Designing an antibody against a Sulfurisphaera DUF4898 protein

This site poses a mixed chemical problem: phenylalanines that favor burial lie among acidic and basic side chains that need water or polar partners. It spans a helical face and neighboring strands of a DUF4898 domain-containing protein from Sulfurisphaera.

Target: MVNVESIESSITELLKLYDCKDCHIVNFILIKDIYRFFKFVFDNESTKFIVILPSSNRELEKIIKDIGKNKVRVFYSIDLKENSFIICFCNK

Starting antibody Fv: VH: QVQLQQSGAELVRPGTSVKMSCKAAGYTFTDYEIGWIKQRPGHGLEWIGDIDTDDGKTNYNEKFKVKATLTADTSSVTAYMQLSSLTSEDSAIYYCTRFQVGFFQYWGQGTLVTVSA VL: DIVMTQSPSSLAMSVGQKVTLSCKSSQSLVASSFSGSYLAWYQQKPGQSPKMLVYFASRRISGVPDRFIGSGSGTDFTLTISSVQAEDLADYFCQQGLQPPITFGAGTKLELK

Structure prediction before any mutation:
């Protein structure tokens, strides 16, 4: 198996599908930092979101969906470090 | 509605201490940090430090590490800042803020401290 | 320490004019490969506490009028008020949130001509 996949390629397709812009990689140390970040962003934005989590750290999905509810879609990437995630602002 | 209600103005003498309060309302207090900001009349804004209201852990600007002490009381939903060994350089308005992800979204009304010989 | 430099220090404008405020950081405020800078803009009216207008350099806080436009990346940032209103007369501060110590610019005072 010799396929080169980049996180950028997968992200580009999601960005097109959901009409997303303004993506950020966010690093965190503590779970409460994640909660506080999403609470801040979701409270201040009326848009929809894509969040891309590390495949090695799937526990965060519940926290993110509990805060964001129907405003957020969660996806996974094996290319992300355990302590990081990507958030994008979307029109769809 | 998020509110941060700060204690009233203080007129104090050099060499003394002052302790001010910041009472939070409209959100779960332990879910967020409280930051403290100094503003001298006619000057910019200086970050003093922040306190994690959940576990009490603090981060201080090195400039204020000896000057300021931050505490929080979850039972009264109140954060506190004490300033020690006051000098005229400590005369300022002091704000508490709800601190998140490096930004200060909600601000108290400020506590004016005047240090006068 | 990241030094935040604002210009001009003061500016007098007429209602309806476009205003551009500058903020420069002594080092990049970008923490990721995708975009975004840890920069916020605040408005402070006389006798009031600061109010956040913009975070991540360009994201407007809910309830802030569309005439407030944050832009820039890395080290060079602007806040544009596309058509100044009388209620926009205030001090404006930029702030980096990338790393301690958290630092602010010295501010720009916007006055009505």
């Amino acid at each position: 198996m010799v396929n080169v996949e980049s996180i950028e390629s997968s992200i580009t397709e999601l960005l097109k599908l959901y009409d997303c812009k303004d993506c950020h990689i966010v690093n965190f140390i503590l779970i409460k930092d994640i909660y506080r970040f999403f609470k801040f962003v979701f409270d201040n934005e009326s848009t929809k979101f894509i969040v891309i989590l590390p495949s090695s750290n799937r526990e965060l999905e519940k926290i993110i969906k509990d805060i964001g509810k129907n405003k957020v879609r969660v996806f996974y990437s094996i290319d992300l470090k355990e302590n990081s995630f990507i958030i994008c602002f979307c029109n769809k | 509605q998020v509110q941060l209600q700060q204690s009233g103005a203080e007129l104090v003498r050099p060499g003394t201490s002052v302790k001010m309060s910041c009472k939070a309302a409209g959100y779960t207090f332990t879910d967020y940090e409280i930051g403290w900001i100094k503003q001298r009349p006619g000057h910019g804004l200086e970050w003093i430090g922040d306190i994690d209201t959940d576990d009490g852990k603090t981060n201080y600007n090195e400039k204020f590490k000896v000057k300021a002490t931050l505490t929080a009381d979850t039972s009264s939903v109140t954060a506190y800042m004490q300033l020690s060994s006051l000098t005229s350089e400590d005369s300022a308005i002091y704000y508490c803020t709800r601190f998140q992800v490096g930004f200060f979204q909600y601000w108290g009304q400020g506590t004016l401290v005047t240090v006068s010989a | 320490d990241i030094v935040m430099t604002q210009s001009p220090s003061s500016l007098a404008m007429s209602v309806g004019q476009k205003v551009t405020l500058s903020c420069k950081s002594s080092q990049s405020l970008v923490a990721s490969s995708f975009s975004g800078s840890y920069l916020a803009w605040y408005q402070q009216k006389p006798g009031q506490s600061p109010k956040m207008l913009v975070y991540f350099a360009s994201r407007r806080i809910s309830g802030v009028p569309d005439r407030f436009i944050g832009s820039g990346s890395g080290t060079d940032f602007t806040l544009t008020i596309s058509s100044v209103q009388a209620e926009d007369l205030a001090d404006y501060f930029c702030q980096q949130g990338l790393q301690p110590p958290i630092t602010f610019g010295a501010g720009t005072k916007l006055e009505l001509k």

The complexes are modeled, and every binding outcome is a prediction drawn from them. H: and L: mark heavy- and light-chain residues, numbered sequentially along each chain; unprefixed residues are the target's. Each round mutates the parent, the best design so far.

Q: L:Y38 grazes V26, framework-adjacent L:I61 packs against N44, and L:P100 in CDR-L3 has no lasting contact. Do L:Y38F, L:I61V and L:P100K compromise predicted recognition?

A: No, it improves, and this becomes the parent. Only the valine touches the target, lightly. Salt bridges appear elsewhere (H:D54 to K32, H:R98 to D43), as does a backbone bond from L:S62 to N44, so the benefit may be indirect.

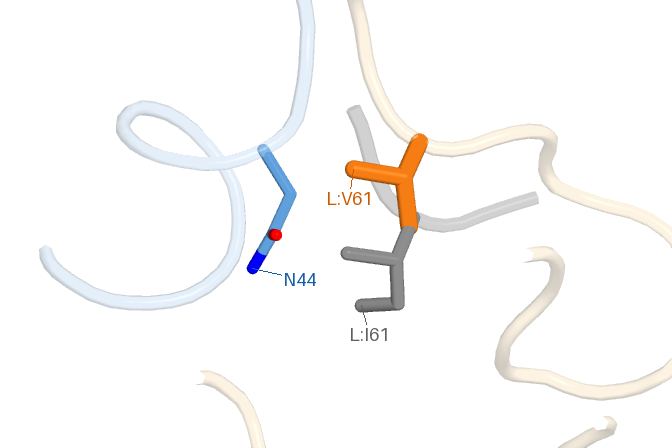
L:I61V beside N44, with old side chains gray, new ones orange and target residues blue. Each close-up shows one of several predicted models, with close polar atoms joined by dashes; the text follows the consensus of the predictions, so the two can differ.

Q: H:E33 pairs with R36, H:F103 rests on F40, and L:F34 contacts H24, V26 and F37. What would you anticipate from H:E33K, H:F103W and L:F34G?

A: A decline in predicted binding. Tryptophan reaches F37 and F40, but lysine puts a positive charge beside R36 and glycine gives up the ring's packing. Any of them could contribute.

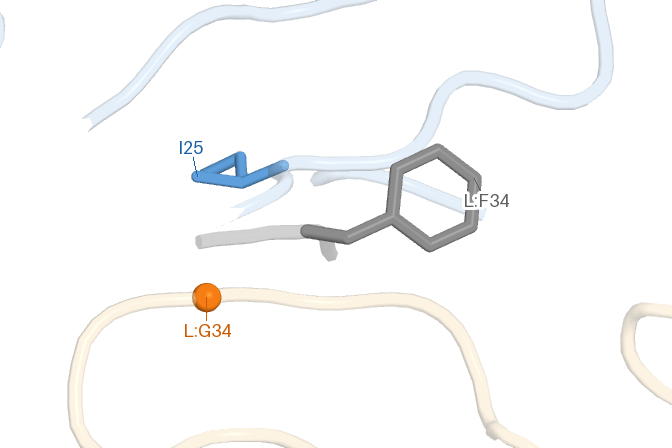
L:F34G near I25, with the old binder laid onto the new pose.

Q: In CDR-H1, H:D31 packs against and hydrogen-bonds to Y35, while L:S62 bonds backbone to backbone with N44. How do H:D31Q and L:S62H change binding?

A: They erode it in the model. Glutamine keeps only a backbone bond to R36, and histidine merely brushes N44 and S46. The lost Y35 and N44 interactions plausibly explain this.

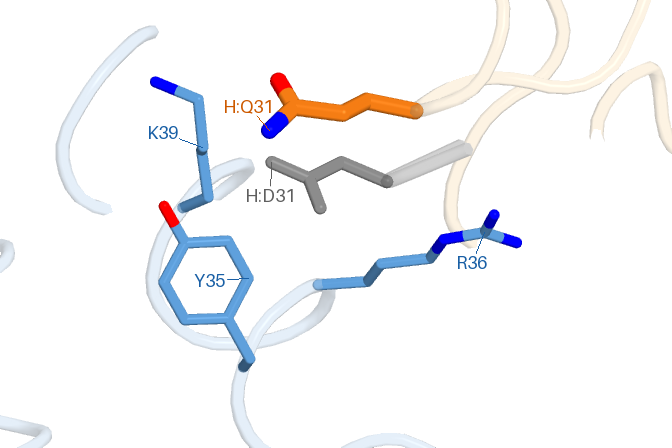
H:D31Q with Y35, R36 and K39.

Q: L:S33 bonds to N27's backbone, L:F56 leans on F37, and framework L:Y55 covers F40, N44 and E45, hydrogen-bonding to the last. Do L:S33P, L:Y55I and L:F56I help or harm?

A: They harm predicted binding severely, leaving no reliable docking. Proline lacks a backbone NH and isoleucine cannot mimic a flat ring, but their effects are inseparable here.

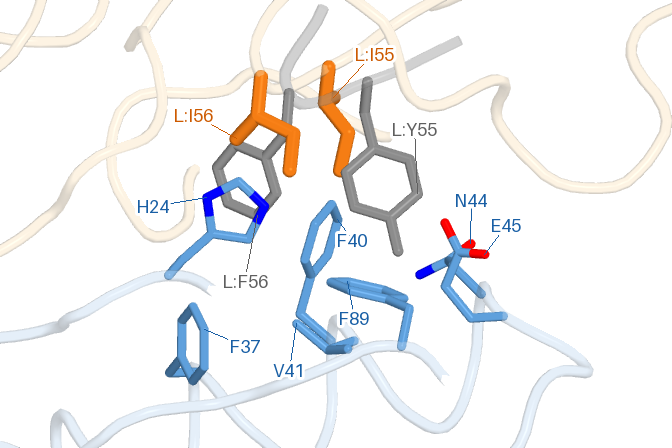
L:Y55I and L:F56I with F37, F40, N44 and E45.

Q: H:F103, in CDR-H3, rests on F40. Does H:F103W alone impair binding?

A: Yes, predicted binding is greatly impaired, and the model cannot place the antibody confidently. The larger ring may fit poorly here.

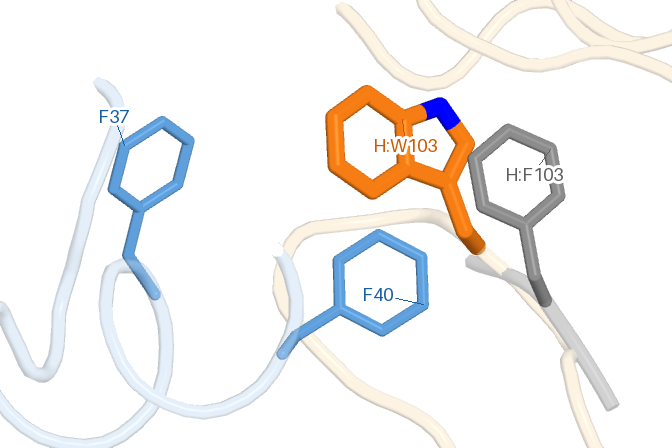
H:F103W with F37 and F40.

Q: H:F103 contacts F40, and L:S58 in CDR-L2 grazes D22. Do H:F103Y and L:S58N compromise recognition?

A: Yes, the model finds it compromised. Tyrosine still meets F40 and asparagine hydrogen-bonds to D22, so the contacts offer no explanation. The added hydroxyl may suit this greasy spot poorly.

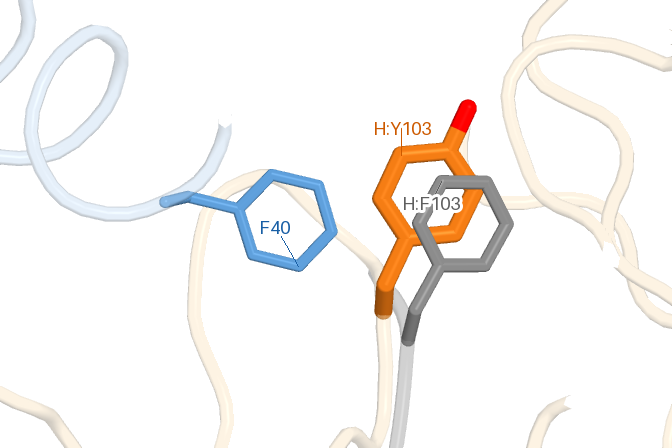
H:F103Y beside F40.

Q: L:S35 in CDR-L1 lies against V2, and L:Y55 spans F40, N44 and E45. What would you expect from L:S35G and L:Y55R?

A: A steep predicted decline, with no dependable binding geometry. Arginine could in principle pair with E45 but sacrifices the ring, and glycine may loosen its loop.

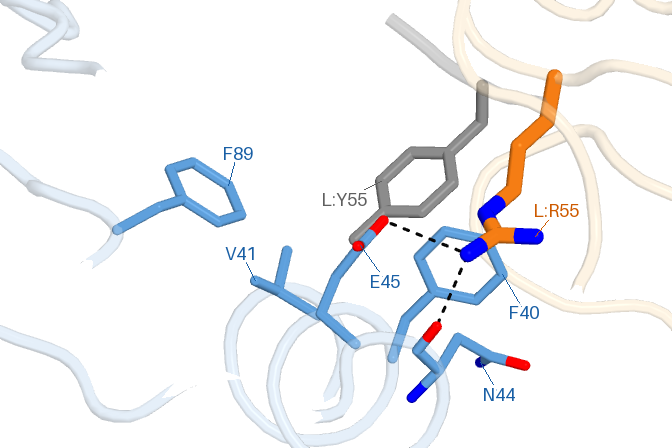
L:Y55R with F40, N44 and E45.

Q: Near L:Y55 and its contacts with F40, N44 and E45, L:R59 bridges D22 and E45 and packs against F89. How do L:Y55T and L:R59K change binding?

A: They erode predicted binding sharply, and no convincing complex emerges. Threonine probably covers too little surface, while lysine keeps the charge but lacks arginine's broad head for engaging two acids.

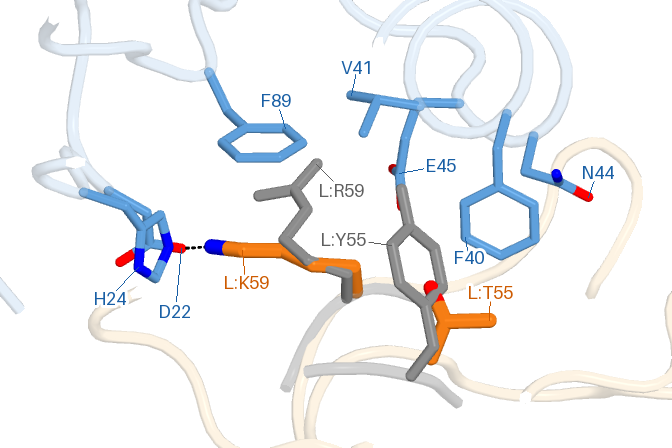
L:R59K and L:Y55T with D22, F40, E45 and F89.

Q: L:F34 nestles among H24, V26 and F37. Does L:F34W help or harm?

A: It harms predicted binding greatly, leaving the placement uncertain. A niche that accepts phenylalanine may be too tight for tryptophan.

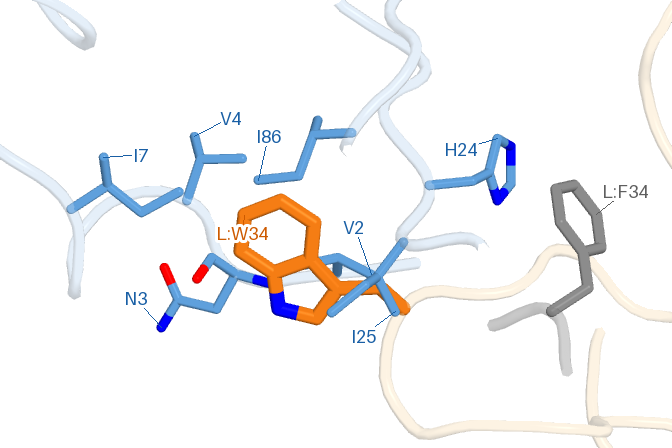
L:F34W laid onto the earlier design's pose, near V2, H24 and I25.

Q: H:Y32 lies on K39 and hydrogen-bonds to D43, L:S33 bonds to N27's backbone, and L:Y55 hydrogen-bonds to E45. Do H:Y32F, L:S33T and L:Y55F impair binding?

A: Yes, predicted binding is impaired. Both rings keep their packing and threonine keeps the backbone bond. The hydroxyl bonds to D43 and E45 vanish, which is the likeliest cost.

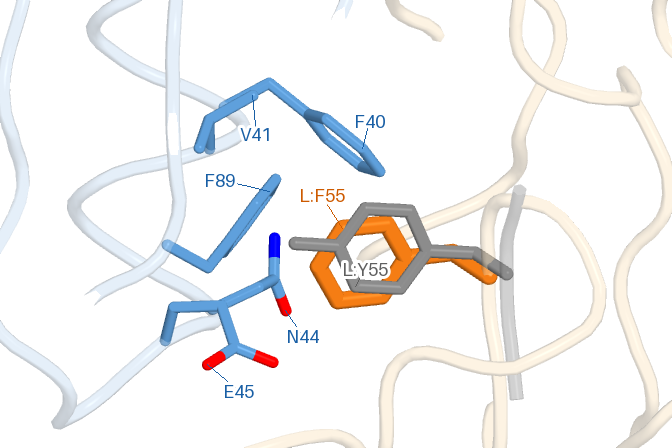
L:Y55F with F40, N44 and E45.

Q: L:S58 sits just within reach of D22, and L:S62 bonds to N44's backbone. Do L:S58N and L:S62R compromise recognition?

A: No, predicted recognition improves, and both mutations join the parent. Asparagine only grazes D22. Arginine keeps the N44 bond, packs against S46 and hydrogen-bonds to the backbone of F42, D43 and E45. Capping the helix's end this way probably outweighs repulsion from nearby K71, though neither mutation is tested alone.

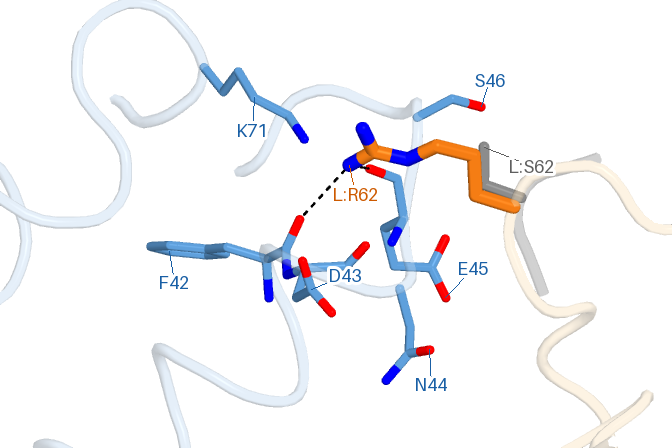
L:S62R with F42, D43, N44, E45, S46 and K71.

Q: H:F103 still rests on F40. What would you anticipate from H:F103W in this new parent?

A: A large predicted decline. Tryptophan contacts F40, but salt bridges to R36, K32 and D43 disappear, suggesting that its bulk shifts the heavy chain.

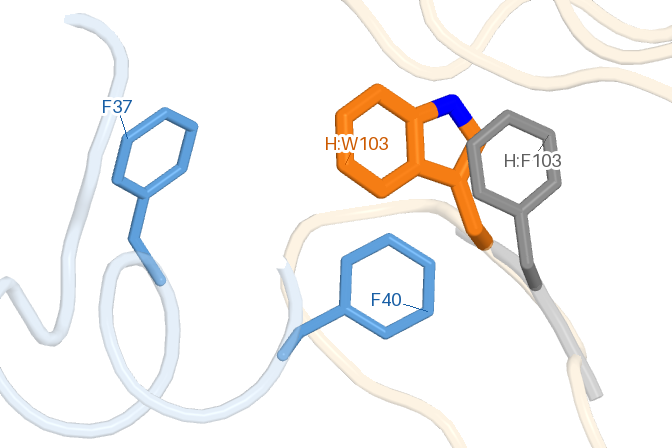
H:F103W with F37 and F40.

Q: L:F56, in CDR-L2, leans on F37. How does L:F56L change binding?

A: It erodes predicted binding badly. Leucine makes no lasting target contact, and H:Q105 loses its bond to D43 and its packing on N44. Hydrophobicity seems insufficient without the ring's reach.

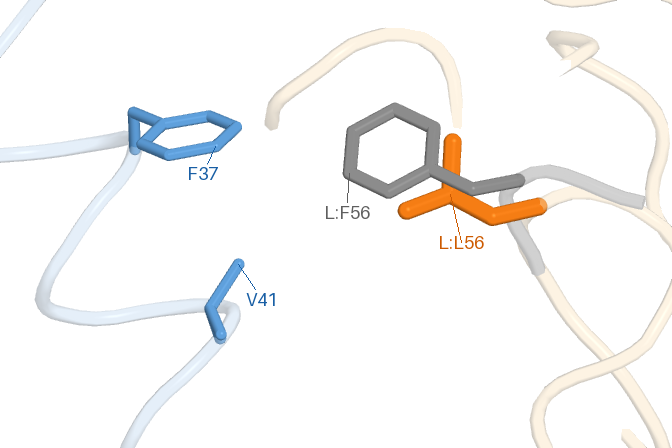
L:F56L with F37 and V41.

Q: H:D52 in CDR-H2 pairs with K32 and R36, L:S35 hydrogen-bonds to H24 and I25's backbone, and L:G36's backbone bonds to H24. Do H:D52T, L:S35E and L:G36D help or harm?

A: They do major harm in the model, which finds no trustworthy arrangement. Threonine cannot form salt bridges, and two larger, acidic residues may disrupt the loop's fit along the strand.

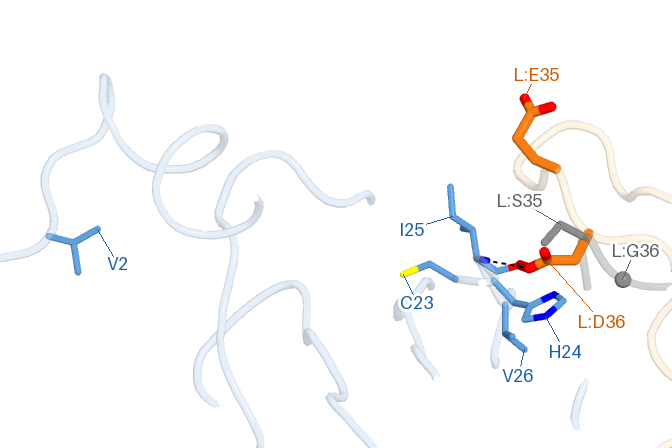
L:S35E and L:G36D with V2, H24 and I25.

Q: H:Q105 in CDR-H3 packs against F40 and N44 and hydrogen-bonds to D43 and N44. Does H:Q105D impair binding?

A: No, predicted binding improves greatly, and the mutation is kept. Aspartate retains the packing and the N44 bond but not the D43 bond. H:Y32 gains contacts with F40 and D43, while H:R98 loses its salt bridge to D43. The shorter side chain may let neighbors settle, but the contacts do not fully explain the gain.

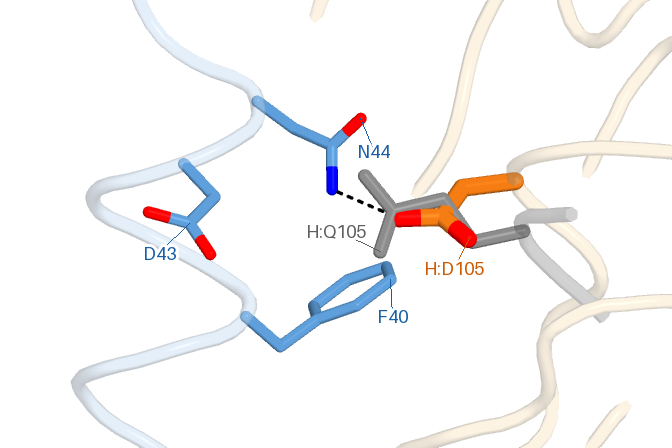
H:Q105D with F40, D43 and N44.

The best design carries H:Q105D, L:Y38F, L:S58N, L:I61V, L:S62R and L:P100K. Its predicted binding is far better than the start's, with a confidently modeled interface.

Final design: VH: QVQLQQSGAELVRPGTSVKMSCKAAGYTFTDYEIGWIKQRPGHGLEWIGDIDTDDGKTNYNEKFKVKATLTADTSSVTAYMQLSSLTSEDSAIYYCTRFQVGFFDYWGQGTLVTVSA VL: DIVMTQSPSSLAMSVGQKVTLSCKSSQSLVASSFSGSFLAWYQQKPGQSPKMLVYFANRRVRGVPDRFIGSGSGTDFTLTISSVQAEDLADYFCQQGLQKPITFGAGTKLELK

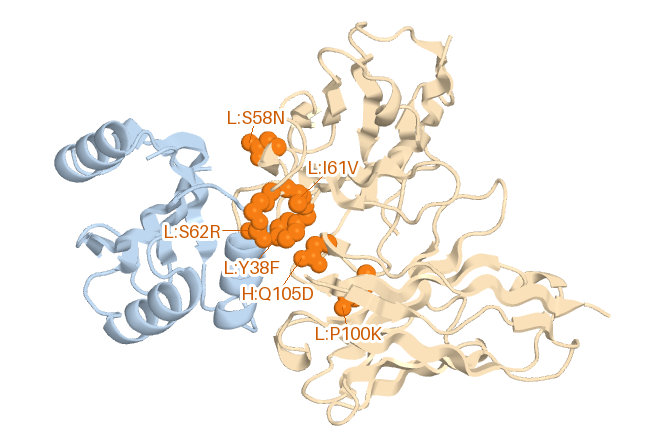
The final complex, with the target pale blue, the binder pale orange and side chains that differ from the start as orange spheres.

The predictions favor phenylalanine at H:103, L:34 and L:56 around the target's F37 and F40, each supported by a single mutation. They favor aspartate at H:105 beside N44.

With less certainty, because these changes come in groups, they favor tyrosines at H:32 and L:55 to bond with D43 and E45, acids at H:33 and H:52 facing R36, and aspartate at H:31 against Y35. Arginine appears to suit L:59, between D22 and E45, and L:62, at the helix's end. Small residues at L:35 and L:36 follow the target's strand.

The models argue against enlarging or shrinking the central phenylalanines, replacing L:Y55, and placing positive charge beside R36.